# Tuning an antibody Fv against the endoribonuclease YoeB

The binder covers a largely helical surface of YoeB, a bacterial toxin that cleaves mRNA. One side of this surface offers aromatic and aliphatic side chains, and the other is rich in lysine and arginine.

Target sequence: MRLVFENQGWEDYTSWLKNDRKMLVRINKLIEDVLRDPFTGIGKPEPLKFHLPGAWSRRIDDEHRLVYLVTDEEIIVLAARYHY

Starting Fv: VH: DVQLQESGPSLVKPSQTLSLTCSVTGDSVTNDLWSWIRKFPGNRLEYMGYVYGDDIIYYNPSLKSRISITRDTSKNQYYLDLNSVTTEDTATYYCANDNTDYWGQGTLVTVSA VL: DIVLTQSPATLSVTPGNSVSLSCRASQSIFDVLHWYQQKSHESPRLLIKAASDRLSGIPSRFSGSGSGTDFTLSINSVETEDFGMYFCQQELLQVITFGGGTKLEIK

Predicted structure:
Amino acid sequence: MRLVFENQGWEDYTSWLKNDRKMLVRINKLIEDVLRDPFTGIGKPEPLKFHLPGAWSRRIDDEHRLVYLVTDEEIIVLAARYHY
Amino acid sequence: DVQLQESGPSLVKPSQTLSLTCSVTGDSVTNDLWSWIRKFPGNRLEYMGYVYGDDIIYYNPSLKSRISITRDTSKNQYYLDLNSVTTEDTATYYCANDNTDYWGQGTLVTVSA
Amino acid sequence: DIVLTQSPATLSVTPGNSVSLSCRASQSIFDVLHWYQQKSHESPRLLIKAASDRLSGIPSRFSGSGSGTDFTLSINSVETEDFGMYFCQQELLQVITFGGGTKLEIK
């Protein structure tokens, strides 16, 4: 399974390096678990169905979510900041 | 206001386990990411690993089979265990927080028979 | 495996002159590169994060630039307190590595 970042997802991800490195390491942990199993695991995985079909979210913390699209071959990170 | 201090033996024999303690004052070990970094003779730095919370741990792949980083919240300390040391593990060992804006003073550990 | 190559290994400079220290990555690390200073008998000190973001309390004579594979730490008008070792570090995703360092010394 390949890991891909869309522009916004990459912007969010790298912004944590500047602002709060602890958030970056939390996101890395979530991404590892997504690659293991995109649909179950840590962070309360939820499908975004009607809002963004094929996409899922996991909790980074109370304020922030990891949003990713699951395809046959790829996990595509769409966002890693704020609520969807 | 945060202070970190390394403690442990300054001399360890080859094949033994190197064990160091980092004591933290002015903050709780539960609140931050805590790391170990070492400096070899000749000024080369190596990032050894970190611990954050209960289950976020990073170990440098070159050390993964030998390293353990743990913490004790009741003592406000975190620890480095490096197994099966050789003379190549002789270095100054530092503990540091997440943003590396607080460091211990460093402790020299020599591995020698 | 991402290798950081710093050059020169040693840079001799007269105080008041300006210098540039180079860090080259073996593959693109975007801007995920940090600069540290270590003076004799001191712990390392973070100067610049994310290639160009100078930390609070770091003198403005220090600046960082670059992205991708080529990065530069510039010191405008070197002061005597600036002599010591300088290291670059990358932490793209899951691997954290340091460069070999540049020693800045008095001419």

Experimental measurements play no part here; the structures and the effects on binding are all computational predictions. Binder residues carry H: for the heavy chain or L: for the light chain, while residues without a prefix belong to YoeB. Numbering is sequential along each chain and follows no antibody scheme.

In the starting model, the light chain lies over W10, Y13, L17 and K18 and reaches across to R21 and N28. The heavy chain covers R21, K22, V25, R26 and K29. Each trial alters the incumbent, the best design so far, and is compared with it.

## 1. H:Y50T

Carrying H:Y50T, the binder is predicted to form a weaker interaction with YoeB than the incumbent does. The CDR-H2 tyrosine rests against V25, and with threonine there the complex cannot be modelled reliably. A short, branched side chain probably cannot cover the valine as the ring does.

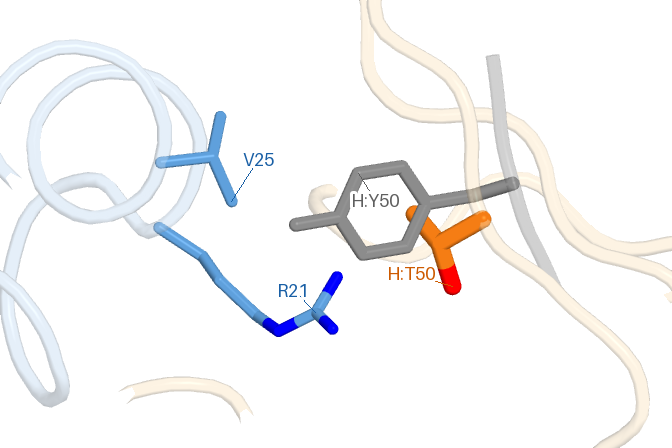
H:Y50T laid onto the earlier design's pose near R21 and V25, with the old side chain gray, the new one orange and target residues blue. The close-ups each come from a single predicted structure, whose polar contacts are dashed; the text counts only contacts that most of the models share.

## 2. H:L33F/H:I56G

With H:L33F/H:I56G, the prediction is that the binder may well hold the target less avidly. H:L33 in CDR-H1 touches V25, and H:I56 in CDR-H2 lies along V25, R26 and K29. The variant has no trustworthy docked position. Phenylalanine could crowd the site while glycine strips away nonpolar surface, but the two effects cannot be separated.

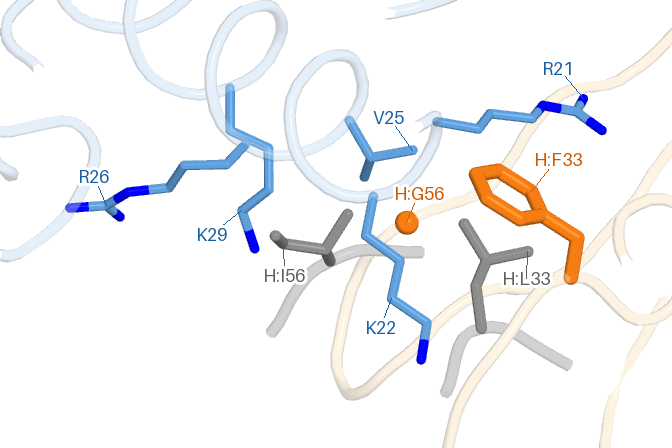
H:L33F/H:I56G with R21, K22, V25, R26 and K29.

## 3. L:F30N/L:D53L

With L:F30N/L:D53L in place, computed binding is weaker than for the incumbent. L:F30 in CDR-L1 sits against W10, whereas L:D53 in CDR-L2 only grazes K18. The new arrangement is too uncertain to read. Giving up an aromatic partner for the tryptophan could be costly, as could removing an acid beside a lysine.

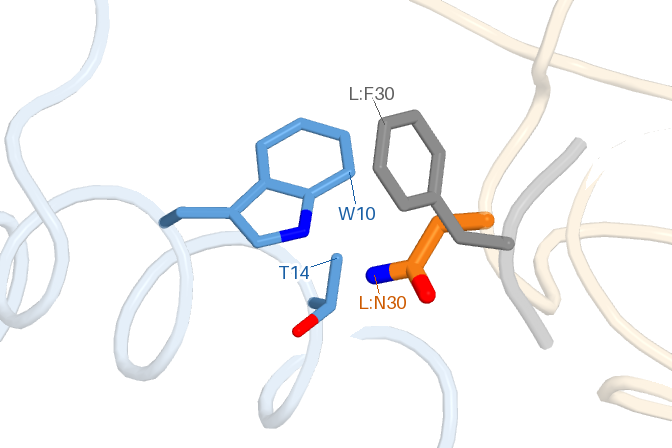
L:F30N beside W10 and T14.

## 4. L:V32F

Our model suggests that L:V32F greatly enhances recognition of the target. Valine at this CDR-L1 position reaches only L17, but phenylalanine contacts W10, Y13, T14, L17 and L24. These residues come from neighbouring helices and form a mostly nonpolar hollow, which the flat ring appears to fill far more completely. This variant becomes the incumbent.

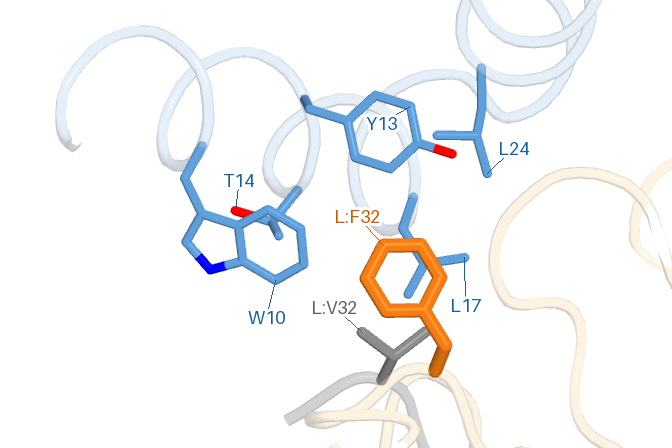
L:V32F among W10, Y13, T14, L17 and L24.

## 5. H:Y52F

The binder with H:Y52F should, by prediction, bind about as avidly as the incumbent. In the incumbent, this CDR-H2 tyrosine lies against K22, V25 and R26 and hydrogen-bonds to R26. Phenylalanine keeps the contacts with K22 and R26 but loses V25 and the hydrogen bond. Elsewhere, H:D98 no longer sits close to the like-charged D20. The hydroxyl seems dispensable, but with nothing gained the tyrosine stays.

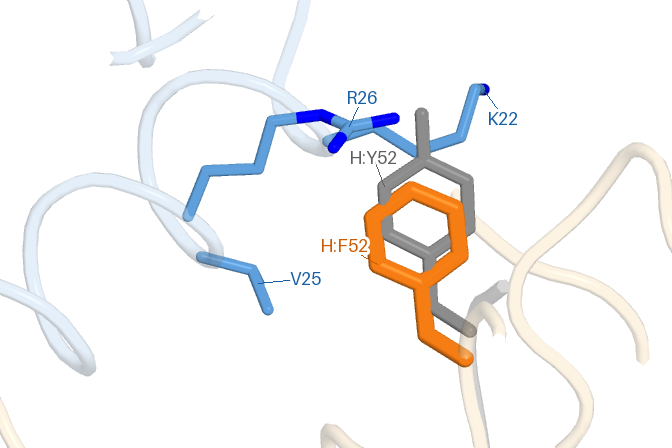
H:Y52F with K22, V25 and R26.

## 6. H:N99D/L:K49Y

For H:N99D/L:K49Y, predicted binding is on par with the incumbent. H:N99 in CDR-H3 only brushes R21, whereas aspartate rests against it and forms salt bridges with R21 and K22. Its neighbour H:D98 loses its own bridge to K22, along with its proximity to D20.

In the light-chain framework, L:K49 lies against K18 and hydrogen-bonds to its backbone, while the tyrosine finds no lasting contact. L:D53 now pairs with K18, and L:L93 settles against Y13. Gains and losses may cancel, and neither change is kept.

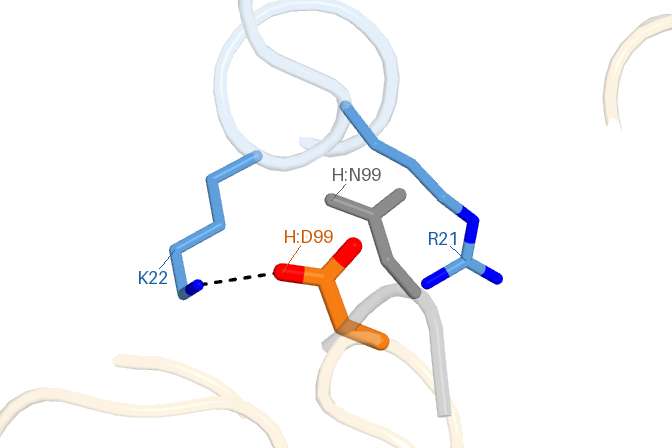
H:N99D beside R21 and K22.

## 7. H:D32Y/L:F32L

Carrying H:D32Y/L:F32L, the binder is expected to interact much more weakly than the incumbent. H:D32 in CDR-H1 forms a salt bridge with K22, which tyrosine cannot reproduce, and leucine takes the ring out of the hollow between W10 and L24. No dependable complex emerges, so either change, or both, could be responsible.

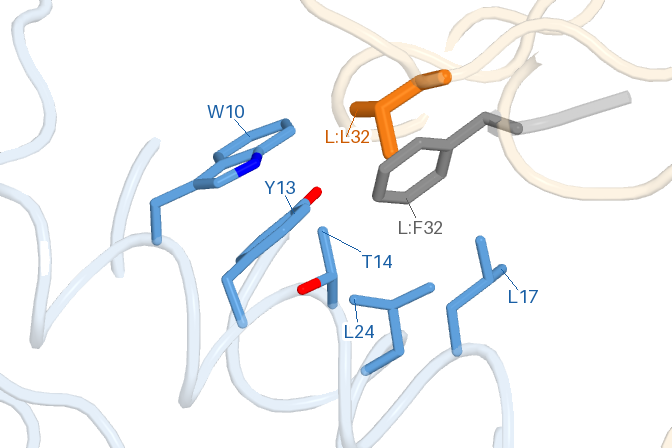
L:F32L with W10, Y13, T14, L17 and L24.

## 8. H:D32F/H:Y52G

With H:D32F/H:Y52G, the modelled binder may well hold the target far less avidly. Both original residues engage K22, the aspartate through its charge and the tyrosine through packing that extends to V25 and R26. The variant cannot be placed with confidence. Unlike phenylalanine in trial 5, glycine removes the whole ring, though the simultaneous loss of the acid prevents a verdict on either.

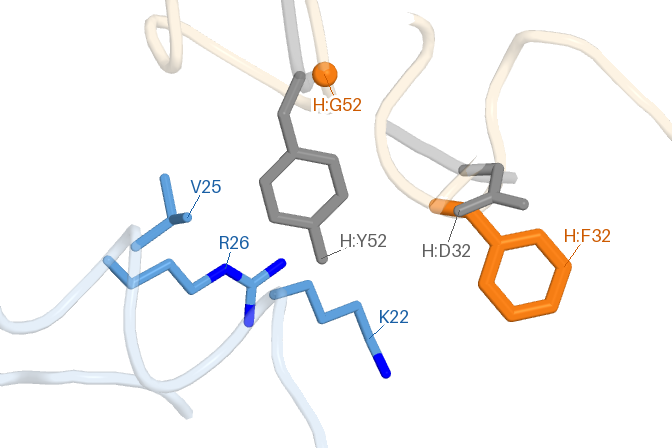
H:D32F/H:Y52G near K22, V25 and R26.

## 9. H:D55E/L:E91D

With H:D55E/L:E91D in place, predicted binding is much weaker than for the incumbent. H:D55 in CDR-H2 makes a backbone hydrogen bond to K29, which the glutamate merely skims. L:E91 in CDR-L3 lies against L17 and R21 and forms a salt bridge with the arginine. The shorter aspartate keeps the bridge but loses the packing. H:D98 also leaves the vicinity of D20, with no evident rescue. Since both changes conserve charge, side-chain length probably matters at one site or both.

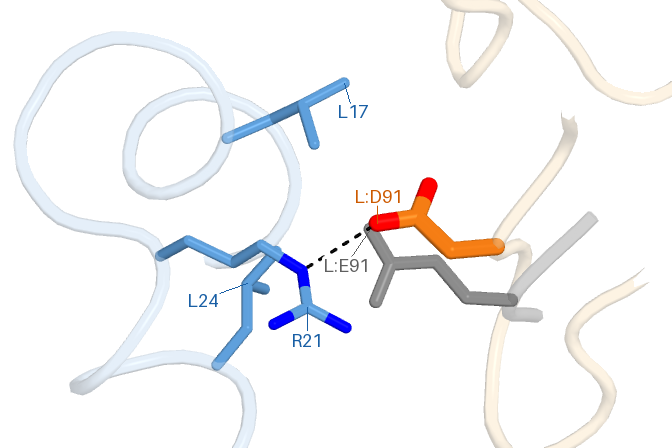
L:E91D with L17, R21 and L24.

## 10. H:D98S

Our model suggests that H:D98S leaves recognition of the target about the same. This CDR-H3 aspartate bridges to R21 and K22 but also lies near the acidic D20. Serine makes only a backbone hydrogen bond to R21, and the bridge from H:D32 to K22 disappears too. Relief from repulsion may offset the lost attraction. The incumbent is retained.

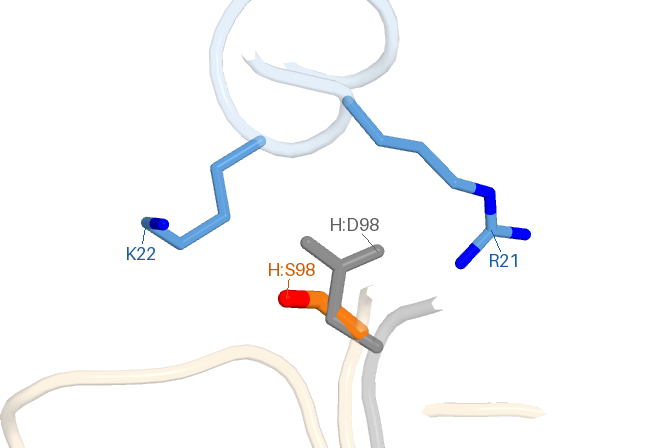
H:D98S beside R21 and K22.

## 11. H:Y50V/L:L93I

The binder with H:Y50V/L:L93I is computed to bind far less avidly than the incumbent. H:Y50 covers V25, and L:L93 in CDR-L3 makes a backbone hydrogen bond to N28. The model offers no reliable placement for the variant. Valine shortens H:Y50 much as threonine did in trial 1, although isoleucine, which branches next to the backbone, might also disturb its loop.

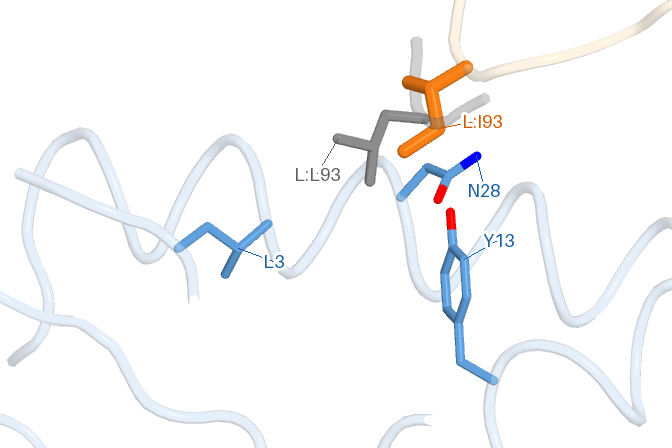
L:L93I with the target's L3, Y13 and N28.

## 12. H:Y50D/L:F32W

For H:Y50D/L:F32W, predicted binding is much looser than the incumbent's. Aspartate replaces the ring over V25 with a charge, a poor match for valine, and tryptophan may be too bulky for the hollow that L:F32 occupies. The docking is again uncertain. Because replacing H:Y50 is unfavorable even alone, this trial cannot tell us whether the tryptophan fits.

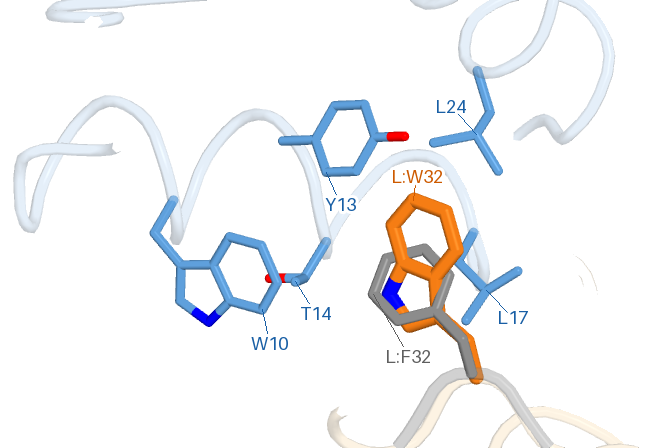
L:F32W laid onto the earlier design's pose, with W10, Y13, T14, L17 and L24.

## 13. L:K49Y/L:Q94G

Carrying L:K49Y/L:Q94G, the binder forms a stronger predicted interaction than the incumbent. The tyrosine gives up the lysine's hydrogen bond to the K18 backbone, but this time it rests against K18. As in trial 6, L:D53 gains packing and a salt bridge with K18, and L:L93 meets Y13. Removing a nearby positive charge may make that bridge easier to form.

In CDR-L3, L:Q94 leans on N28, which glycine scarcely reaches. L:H34 and L:E91 lose contact with L17, and H:D98 is no longer close to D20. Glycine may let the loop settle differently, but neither change is tested alone. Both go into the new incumbent.

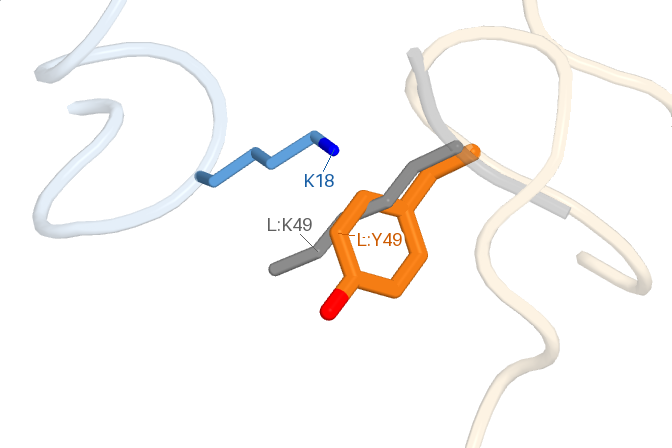
L:K49Y beside K18.

## 14. L:F32L

With L:F32L, the prediction is that the binder may well hold the target much less avidly. Leucine still touches W10 and Y13 but loses T14, L17 and L24, and L:E91 no longer lies against R21. This isolates one of the changes from trial 7, albeit in a later design. Taken with the starting valine, it suggests that hydrophobicity is not enough and that the hollow needs the breadth of a ring.

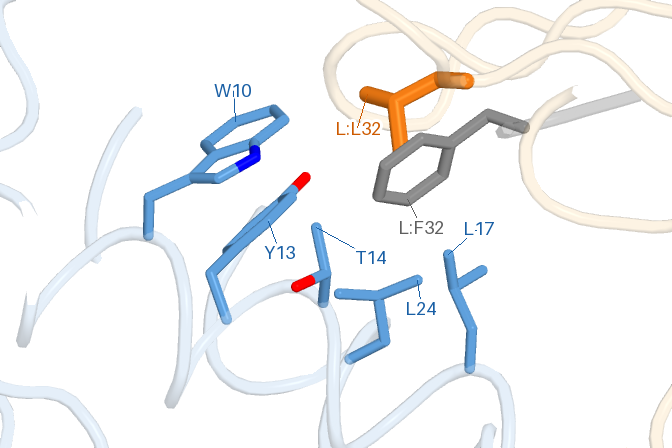
L:F32L among W10, Y13, T14, L17 and L24.

## 15. H:N99D/L:D31E

With H:N99D/L:D31E in place, modelled binding is stronger than for the incumbent. The asparagine makes only glancing contact with R21 and K22, while aspartate forms salt bridges with both and rests against K22. This time H:D98 gives up no contact. In CDR-L1, both L:D31 and its replacement just graze L17. The new bridges are the more obvious explanation, though a contribution from the glutamate cannot be excluded. Both changes are carried forward.

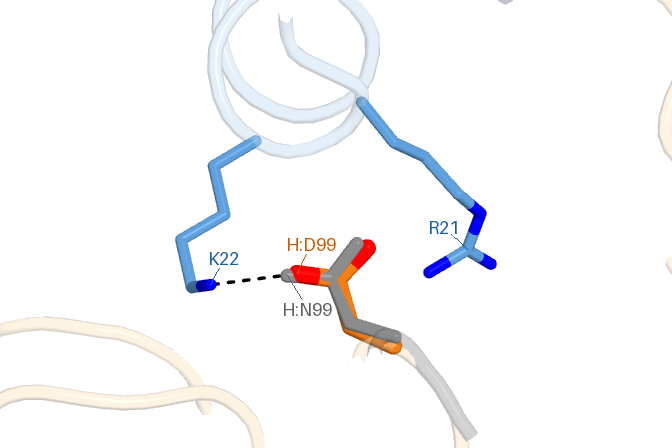
H:N99D with R21 and K22.

## 16. H:D99N/L:G94A

Our model suggests that H:D99N/L:G94A severely hinders recognition of the target. Restoring asparagine removes the bridges to R21 and K22, leaving only faint contact. Alanine, like glycine, hardly reaches N28, and H:L33 takes over from H:I56 against V25. The result fits a role for the charge of H:D99, but the added methyl group could also strain CDR-L3.

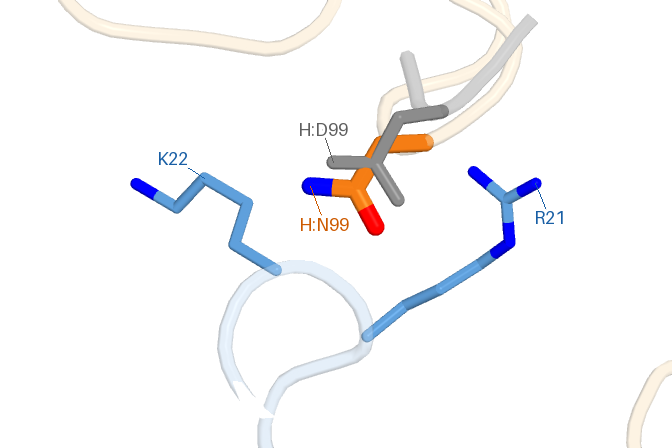
H:D99N beside R21 and K22.

## 17. H:D54E/H:T100L

The binder with H:D54E/H:T100L is expected to bind less avidly than the incumbent. Neither position, in CDR-H2 and CDR-H3 respectively, makes lasting contact with YoeB before or after the change. Yet H:Y52 and H:I56 both lose V25, and H:Y52 loses its hydrogen bond to R26. The effect is presumably indirect, perhaps through loop shape, and the contacts do not reveal which change causes it.

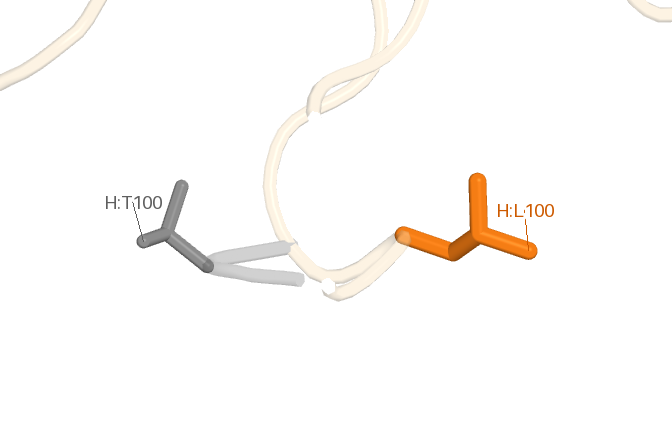
H:T100L with the old binder laid onto the new pose, and no target residue near enough to be drawn.

## What YoeB asks of a binder

The best design is that of trial 15, which carries H:N99D/L:D31E/L:V32F/L:K49Y/L:Q94G. Its interface is modelled with confidence, and its predicted binding is far stronger than that of the starting Fv.

Final Fv: VH: DVQLQESGPSLVKPSQTLSLTCSVTGDSVTNDLWSWIRKFPGNRLEYMGYVYGDDIIYYNPSLKSRISITRDTSKNQYYLDLNSVTTEDTATYYCANDDTDYWGQGTLVTVSA VL: DIVLTQSPATLSVTPGNSVSLSCRASQSIFEFLHWYQQKSHESPRLLIYAASDRLSGIPSRFSGSGSGTDFTLSINSVETEDFGMYFCQQELLGVITFGGGTKLEIK

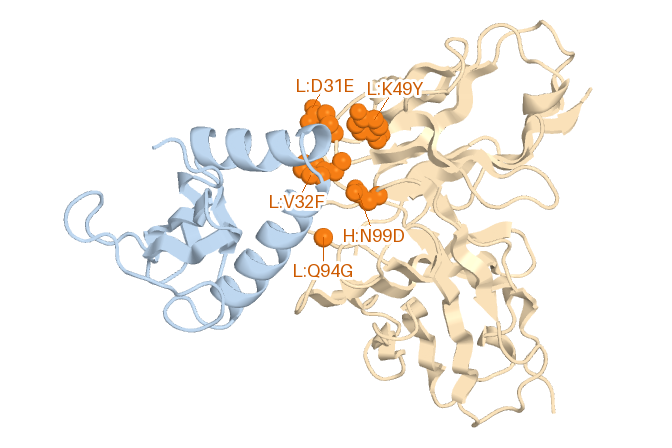
The whole final complex, with the target pale blue, the binder pale orange and side chains that differ from the start as orange spheres.

Most clearly, the predictions favor phenylalanine at L:32, filling the hollow formed by W10, Y13, T14, L17 and L24. Around it, L:F30 covers W10, and L:L93 lies against the target's L3, F5 and Y13. On the heavy-chain side they favor tyrosine at H:50 over V25, alongside H:I56 and a ring at H:52, where tyrosine and phenylalanine serve about equally.

The basic residues suit well-placed acids: H:D99 and L:E91 for R21, H:D99 and H:D32 for K22, and L:D53 for K18. The last of these bridges appears in designs with L:Y49. Evidence for these positions, and for L:G94, comes from paired changes and is less certain. An acid that also approaches D20, as H:D98 can, seems to add little.

The predictions argue against smaller aliphatic residues at L:32 and against shortening H:Y50. They also advise caution with swaps that keep an acid's charge but alter its reach, and with loop residues outside the contact surface, which may still position the side chains that meet YoeB.